The binder covers a mixed surface on a HicB family antitoxin from Phyllobacterium, part of a type II toxin-antitoxin system. The site takes in strands, nearby loops and helices, with nonpolar patches lying among acidic side chains.

Target sequence: MATKHETLPRFEIRPLTEEEGSGYLVEFPDYPGCIADGETPEAALREGRDALKSYIETLKELGRAVPEVGEVYGGQWRQRVPRSLHAALARRADREGVSLNMLATALLAEGLGRKATSD

The starting design is a helical minibinder of 92 residues: MSIRALIKAINRLIAQLFVYAKEVLPKRSESEDDKDFDENIEALIEGVKKLIYALRGLRKNGDSDDAEEALEELFKLIEEFLELIKELLEEQ

Predicted structure:
């Protein structure tokens, strides 16, 4: 059966050096030790999904909660904002020719980026 | 056993260790043992990566010595992690 509604937790993919055997490595920082590899980024991620499924099935079999650190984030949440802020965002998005979602994403990323380099 | 199946089996073992350790650690105050736990987890993760590198090299070159060494090292790291968990449980 196809799983069209599955979300994937954050992951990191990197190319492997020739010394490391070439290909790609994927890991899930929120699931320590859940690591896989593949010949392409897509293949590595496919293997990572399979490894993660097996990892999570093991967690469920033991009757344990999924680790709180590194919760699965689907990239969606509901945010209430004042009507005036909503209108301002909508007007700016229209002026810039982007979706409201795209503008909000850019502004949030900019805000996070301002603090990332001061630590 | 294929490389893919071996890595999946190791991932499942690490999941079991992580769950088991979470039951031990949340019952304790912050201590130097928490730092030792984190260091052991990072060592396990690096051991798995080293094994993957060695297994991919084996596929390219046919030399199994690096893969055998990486596997032995990984099991040693698992054993050390189990010893830490056993020690923490005995303190209860």
């Amino acid at each position: 059966m196809a799983t069209k509604h599955e979300t994937l937790p954050r992951f990191e993919i990197r190319p492997l050096t020739e010394e490391e055997g070439s290909g790609y490595l994927v890991e899930f920082p929120d699931y320590p030790g859940c690591i896989a590899d593949g010949e392409t980024p897509e293949a590595a991620l496919r293997e990572g999904r399979d490894a993660l499924k097996s990892y999570i099935e093991t967690l469920k079999e033991l009757g344990r909660a999924v680790p709180e650190v590194g919760e699965v984030y689907g990239g969606q949440w509901r945010q209430r904002v004042p009507r005036s802020l909503h209108a301002a965002l909508a007007r700016r998005a229209d002026r810039e020719g982007v979706s409201l979602n795209m503008l909000a994403t850019a502004l949030l990323a900019e805000g996070l980026g301002r603090k990332a380099t001061s630590d | 056993m294929s490389i893919r199946a071996l890595i999946k089996a190791i991932n499942r073992l690490i999941a079991q260790l992580f769950v088991y350790a979470k039951e031990v650690l949340p019952k304790r105050s912050e201590s130097e043992d928490d730092k030792d736990f984190d260091e052991n987890i990072e060592a396990l993760i690096e051991g798995v990566k080293k094994l993957i590198y060695a297994l991919r090299g084996l596929r390219k070159n046919g030399d199994s010595d690096d893969a055998e060494e990486a596997l032995e090292e990984l099991f040693k790291l698992i054993e050390e992690f189990l010893e830490l968990i056993k020690e923490l449980l005995e303190e209860q």

All structures and binding effects here are model predictions, not experimental findings.

The binder's first helix runs from the target's Glu47 and Asp50 past Tyr55 and Thr58 to Leu62. Its second helix lies over the target's Leu25, Ile35 and Asp37. Each mutant is built on the best design so far, called the template, and compared with it. Swaps always refer to the binder.

The predicted affinity of the Glu23Ala and Lys49Arg mutant sinks below the template's. In the template, binder Lys49 lies against the target's Leu25 and Ile35 and forms a salt bridge with its Glu27, while binder Glu23 has no lasting contact. Arginine keeps the positive charge, and the mutant cannot be placed reliably on the target, so the contacts leave the loss unexplained.

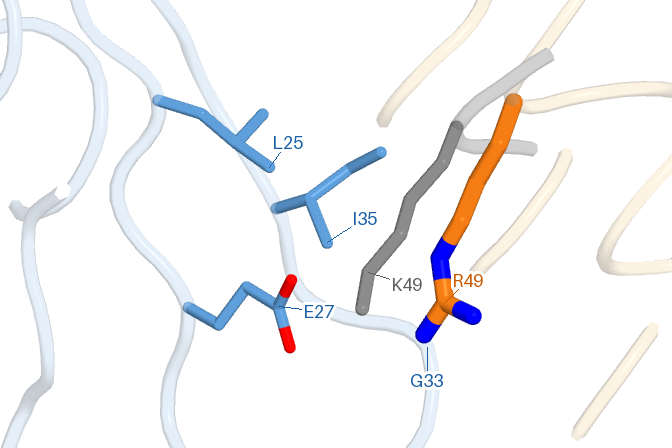
Lys49Arg near the target's Leu25, Glu27, Gly33 and Ile35, with the old side chain gray, the new one orange and target residues blue. Here and below, any dashes link polar atoms that lie close in one sampled model; the text counts only contacts that most of the models share.

With Arg4Met, Arg12Ile and Ile52Leu, the complex is predicted to form less readily. Binder Arg4 pairs with the target's Glu47, and Arg12 hydrogen bonds to the target's Ser54; neither nonpolar replacement can do the same. Leucine also reshapes the side chain resting on the target's Leu25, Ile35 and Asp37. No dependable pose emerges, and any of the three could contribute.

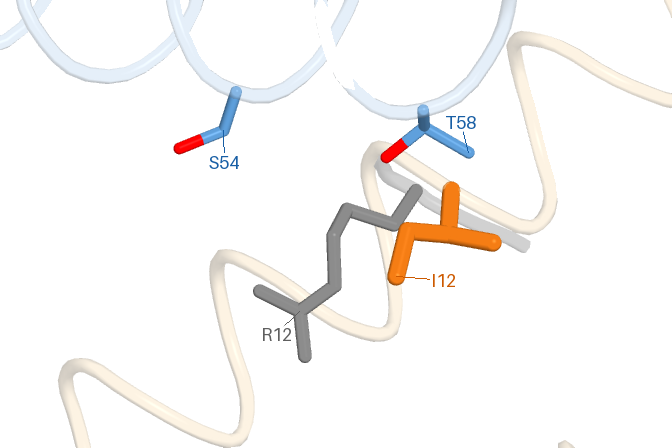
Arg12Ile beside the target's Ser54 and Thr58.

Once Arg12Lys, Phe18Met and Tyr53Leu are made, binding is expected to decrease relative to the template. Binder Tyr53 hydrogen bonds to the target's Arg14 and leans on its Leu16 and Glu20. Leucine has neither the ring nor the hydroxyl, a plausible cost. The other swaps touch contacts with the target's Ser54 and Pro32, however, and the mutant's position is uncertain.

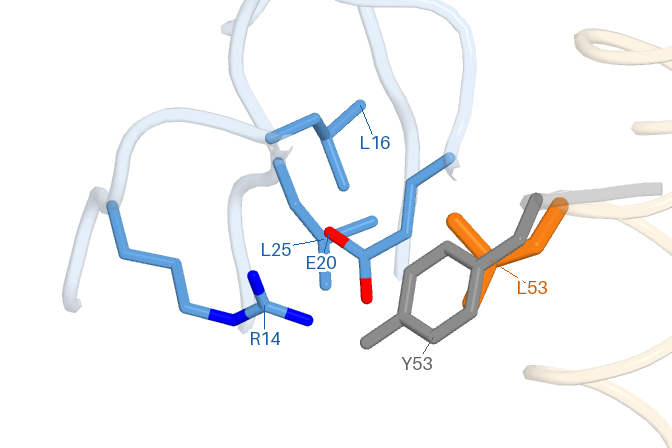
Tyr53Leu among the target's Arg14, Leu16, Glu20 and Leu25.

The Phe18Met, Glu23Ala and Ile52Ala mutant is predicted to have lower affinity than the template. Binder Phe18 rests on the target's Pro32, and Ile52 on the target's strands. Alanine would fill less of that space in this pose, but without a trustworthy model of the mutant complex, the loss belongs to the trio.

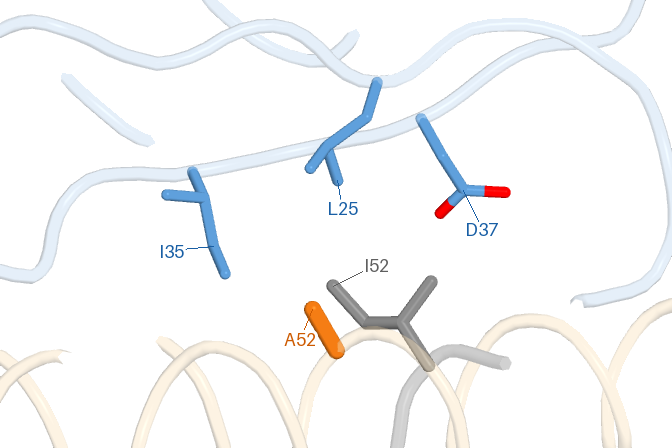
Ile52Ala facing the target's Leu25, Ile35 and Asp37.

Upon Phe18Met, Glu23Ala and Tyr53Lys, the modelled complex forms less readily. Lysine might seem suited to an acidic region, yet it gives up the flat ring that meets the target's Leu16 and brings a positive charge near the target's Arg14. That is only an inference, since the pose is unresolved and two other swaps are present.

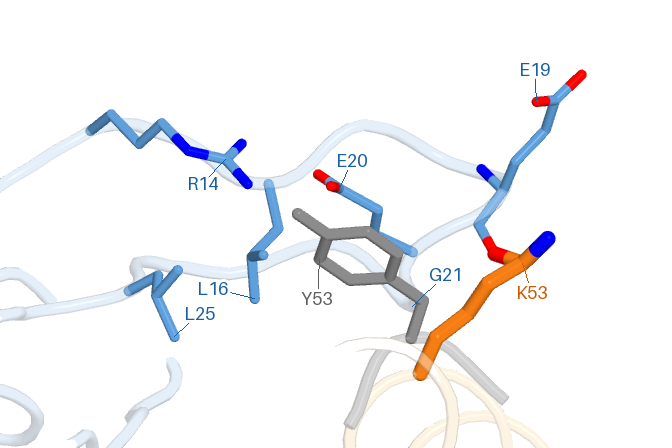
Tyr53Lys with the target's Arg14, Leu16, Glu19, Glu20, Gly21 and Leu25.

With Phe18Leu and Lys49Ser in place, binding is expected to weaken. Serine is too short to copy lysine's reach across the target's Leu25 and Ile35, and has no charge to offer its Glu27. Leucine offers less surface to the target's Pro32. Both could matter, though the mutant finds no clear position.

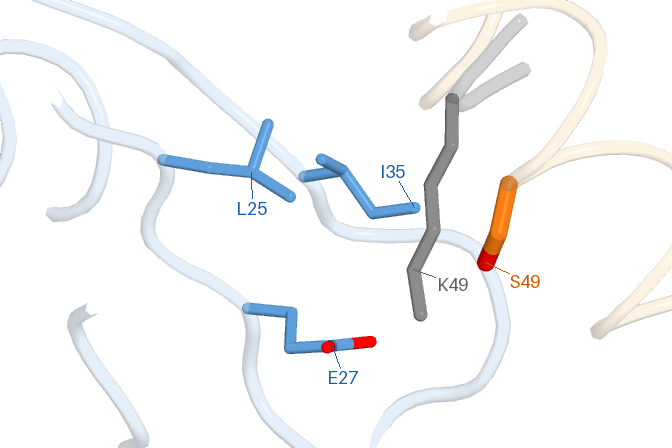
Lys49Ser, laid onto the earlier design's pose, near the target's Leu25, Glu27 and Ile35.

The computed affinity of the Ile41Gly and Lys60Tyr mutant falls short of the template's. Binder Ile41 makes no regular contact, but glycine tends to loosen a helix. Binder Lys60 rests on the target's Gly21, and tyrosine removes its positive charge from acidic surroundings. The docking is too uncertain to separate these possibilities.

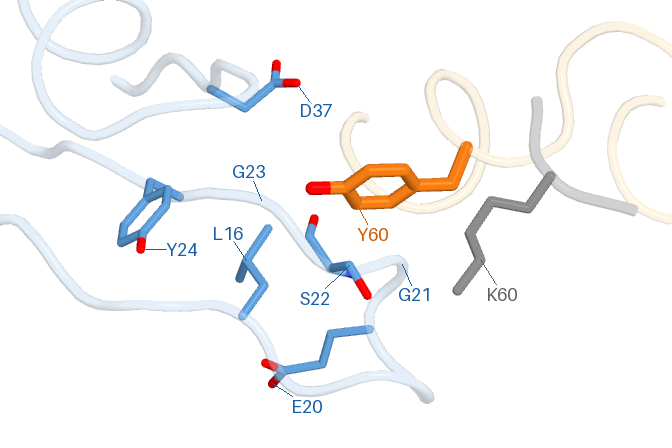
Lys60Tyr, laid onto the earlier design's pose, near the target's Glu20, Gly21, Ser22 and Asp37.

Following Arg4Tyr, Asn11Tyr and Arg56Thr, the complex is predicted to assemble less readily. Binder Arg56 hydrogen bonds to the backbone of the target's Gly21 and Ser22 and pairs with its Asp37 and Glu39, a network threonine could hardly span. The tyrosines replace the partners of the target's Glu47 and of its Ile35 backbone. With so much polar chemistry altered, no convincing pose remains.

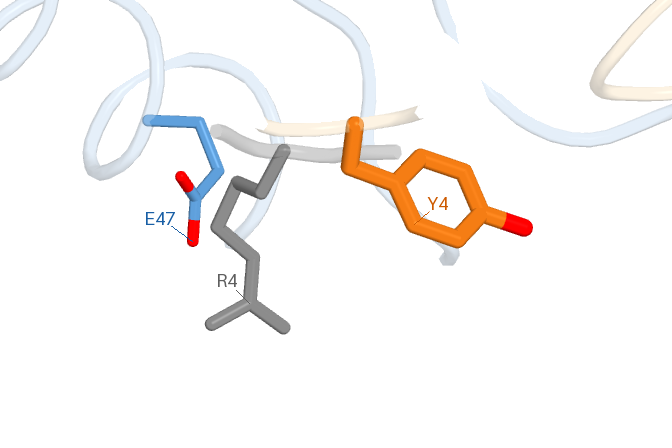
Arg4Tyr, laid onto the earlier design's pose, beside the target's Glu47.

When Arg4Lys, Ala15Tyr and Ile41Pro are combined, expected binding drops below the template's. Binder Ala15 sits against the target's Tyr55 and Thr58, where a large ring may not fit. Proline may also disrupt the binder's second helix, whereas lysine at least keeps the charge facing the target's Glu47. The mutant has no reliable placement to test these ideas against.

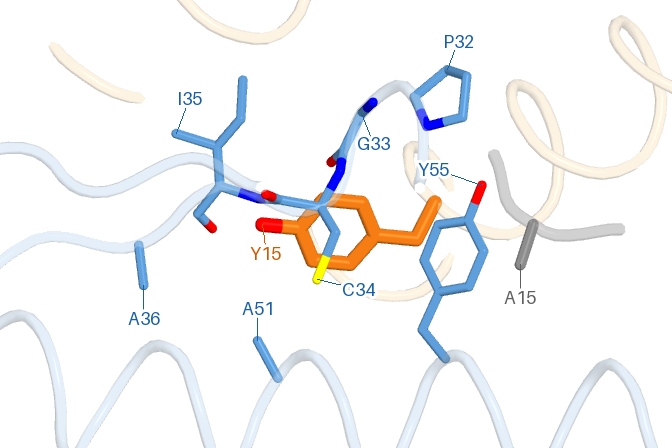
Ala15Tyr, laid onto the earlier design's pose, near the target's Pro32, Cys34, Ala51 and Tyr55.

The Arg12Lys, Phe18Met and Arg56Asn mutant is predicted to bind more weakly than the template. Asparagine can donate hydrogen bonds, but it lacks the length and charge with which arginine links the target's Gly21 loop to Asp37. This is a likely cost, although the swap is not isolated and the pose stays unsettled.

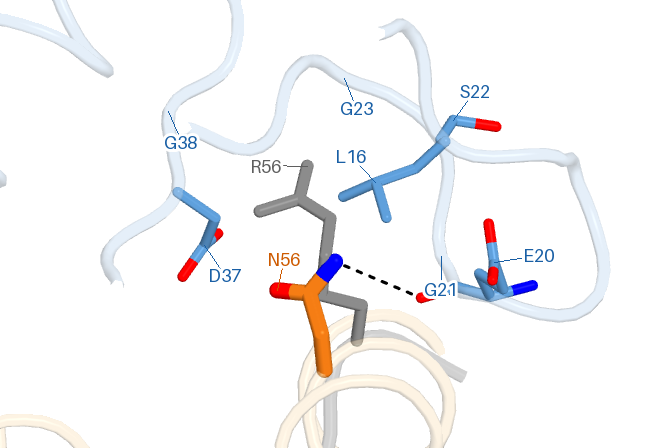
Arg56Asn facing the target's Glu20, Gly21, Ser22 and Asp37.

Upon Arg12Lys and Arg59His, the complex is predicted to form much more readily. Binder Lys12 still touches the target's Ser54 but loses arginine's hydrogen bond. Binder Arg59 only grazed the target's Asp37 and Glu39, and His59 has no lasting partner. Neither local change explains the gain, but the whole pose shifts.

Binder Val19 and Tyr20 now meet the target's Thr58, and Tyr20 also meets its Leu62. In exchange, binder Asn11 loses its hydrogen bond to the target's Ile35, Gln16 leaves the target's Thr58, and Ile45 leaves its Pro32. The new seating may be the benefit. This mutant becomes the template.

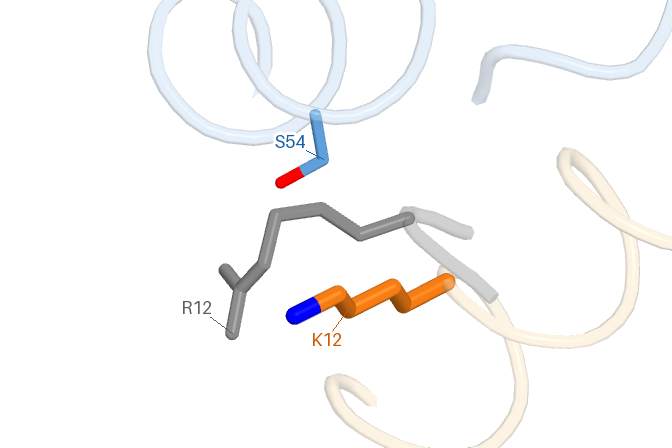
Arg12Lys beside the target's Ser54, with the old binder laid onto the new pose.

Once Ile14Leu, Phe18Met and Lys49Arg are added, binding is expected to increase. Binder Met18 keeps the contact with the target's Pro32 and extends it to Gly33, perhaps because a flexible side chain follows the loop well. Binder Arg49 stays on the target's Ile35 and trades the Glu27 salt bridge for a hydrogen bond to the Gly33 backbone. Binder Leu14 has no steady partner.

Elsewhere, binder Glu23 exchanges its salt bridge with the target's Arg64 for a backbone hydrogen bond, Val24 replaces it on the target's Leu62, and Tyr20 leaves the target's Thr58. Phe18Met and Lys49Arg both appeared in losing mutants, so the pose and accompanying swaps seem to matter. All three swaps join the template.

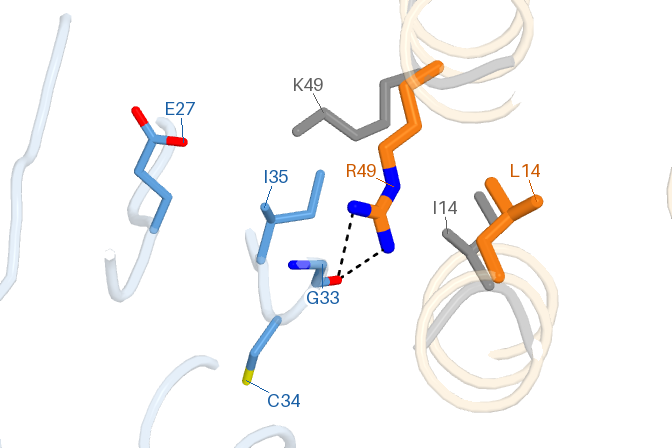
Lys49Arg and Ile14Leu with the target's Glu27, Gly33, Cys34 and Ile35.

The predicted affinity of the Lys8Arg, Tyr20Ala and Tyr53Arg mutant sinks far below the template's. Binder Tyr53 now covers the target's Leu16, Glu20, Leu25 and Asp37 and hydrogen bonds to Asp37, while Tyr20 covers the target's Leu62. Removing both rings plausibly undermines both helices' contacts, even though Arg8 keeps the charge facing the target's Glu47 and Asp50. No credible pose is found.

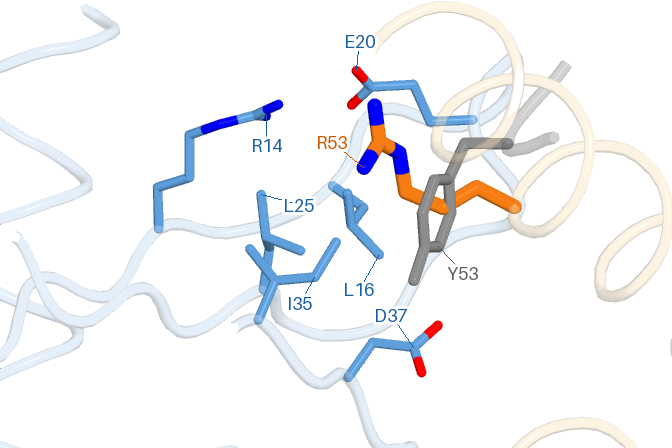
Tyr53Arg among the target's Arg14, Leu16, Glu20, Leu25, Ile35 and Asp37.

With Lys27Gln, Ile52Ala and Ala70Leu, the modelled complex forms more readily. Binder Lys27 held its positive charge close to the target's Arg64, whereas neutral Gln27 hydrogen bonds to that arginine. Relief of repulsion is the most visible explanation, though it is not tested alone. Binder positions 52 and 70 have no steady contact before or after. Ile52 has already left the target's strands, which may be why alanine is now tolerated. These swaps all enter the template.

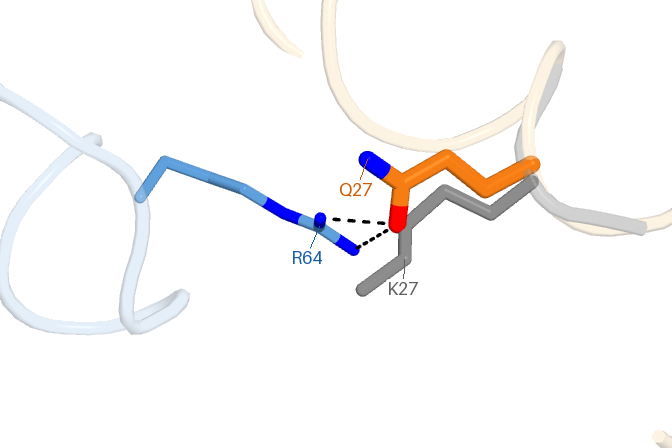
Lys27Gln beside the target's Arg64.

With Ala5Glu and Gly57Tyr introduced, binding is expected to decrease sharply. Binder Tyr57 gains contact with the target's Glu18 and Glu19, in a region glycine only brushed. However, binder Arg56 loses its hydrogen bonds to the backbone of the target's Gly21 and Ser22, and Tyr53 leaves the target's Leu25. The added bulk may hold the helix away, costing more than it supplies. Position 5 has no regular contact in either form.

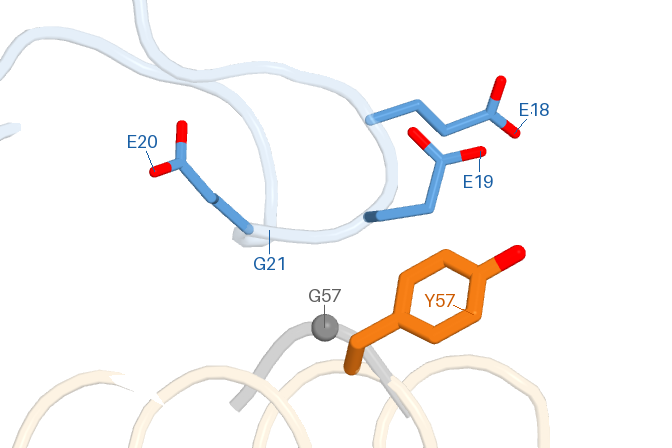
Gly57Tyr against the target's Glu18, Glu19, Glu20 and Gly21.

The computed affinity of the Asp36Val, Val48Ala and Ser64Pro mutant stays about level with the template's. None of these binder positions holds a lasting contact before or after, which fits the lack of effect. The template is kept unchanged.

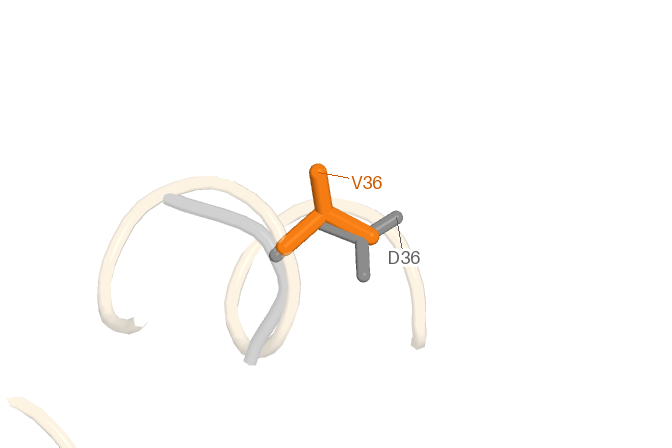
Asp36Val, with no target residue close enough to be drawn.

Upon Ala15Thr, Met18Ile and Arg56Tyr, the complex is predicted to form far less readily. Tyrosine cannot reproduce binder Arg56's salt bridge to the target's Asp37 together with its hydrogen bonds to the backbone of Glu20, Gly21 and Ser22. Branched threonine and isoleucine may also fit poorly against the target's Tyr55 and Pro32. The mutant has no secure pose, so the blame cannot be divided.

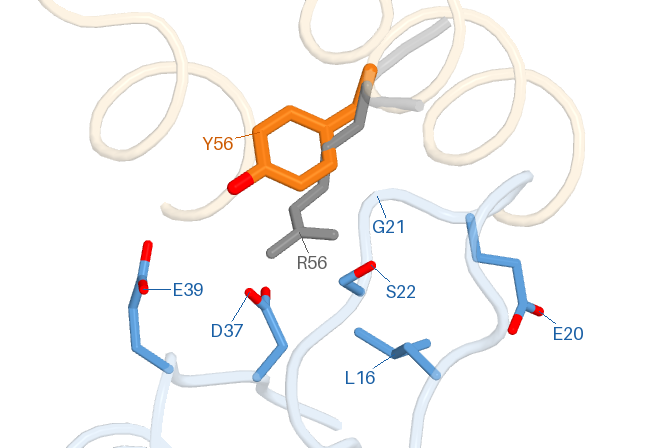
Arg56Tyr near the target's Leu16, Glu20, Gly21, Ser22, Asp37 and Glu39.

Once Asn11Thr, Tyr53Ile and Lys60His are made, binding is expected to fall steeply. In the template, binder Lys60 hydrogen bonds to the target's Gly21 backbone and pairs with its Glu39, a role ill suited to shorter, mostly neutral histidine. Isoleucine lacks Tyr53's ring and hydroxyl, and threonine alters the contact with the target's Ile35. These causes remain inferences, because the mutant cannot be docked with confidence.

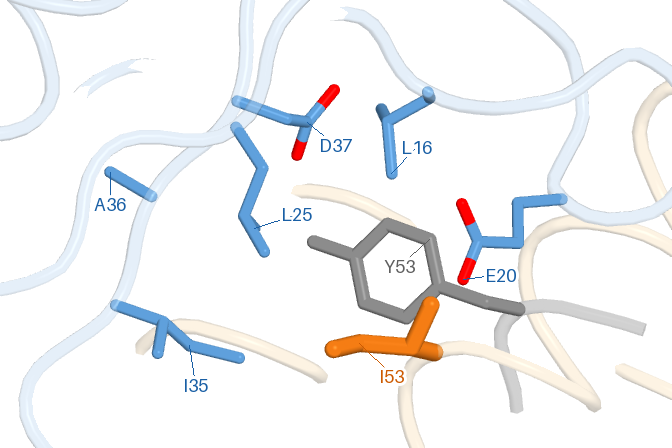
Tyr53Ile among the target's Leu16, Glu20, Leu25, Ile35, Ala36 and Asp37.

The best design overall carries Arg12Lys, Ile14Leu, Phe18Met, Lys27Gln, Lys49Arg, Ile52Ala, Arg59His and Ala70Leu. It is predicted to bind far better than the starting design, and its interface is modelled with confidence.

Final sequence: MSIRALIKAINKLLAQLMVYAKEVLPQRSESEDDKDFDENIEALIEGVRKLAYALRGLHKNGDSDDAEELLEELFKLIEEFLELIKELLEEQ

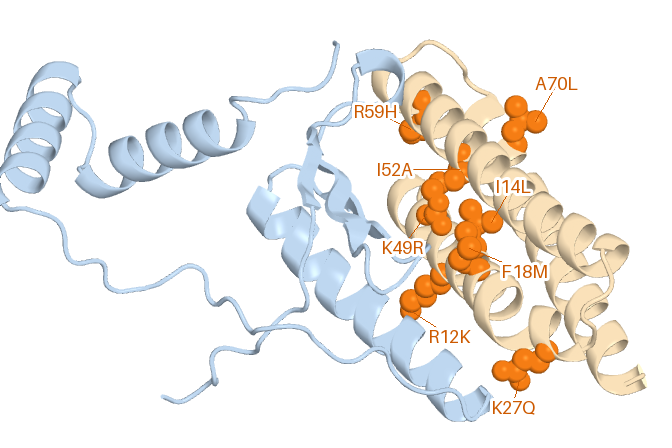
The whole final complex, with the target pale blue, the binder pale orange and side chains that differ from the start as orange spheres.

The predictions favor long, positive side chains facing this target's acidic groups: binder Arg4 and Lys8 toward Glu47 and Asp50, and binder Arg56 and Lys60 toward Asp37, Glu39 and the backbone around Gly21. Binder Tyr53 supplies a ring for the target's Leu16 and Leu25 and a hydrogen bond for its Asp37. Every mutant replacing Tyr53, Arg56 or Lys60 fares worse, though always alongside other swaps.

Along the first helix, the models favor small Ala15 against the target's Tyr55, flexible Met18 on its Pro32 and Gly33, and the nonpolar surfaces of Val19 and Tyr20 on its helix from Tyr55 to Leu62. Binder Asn11 and Arg49 rest on the target's Ile35, and neutral, polar Gln27 suits the target's Arg64. The predictions argue against a positive charge beside that arginine, bulk at binder positions 15 and 57, and any new contact bought by breaking Arg56's hold on the target's backbone.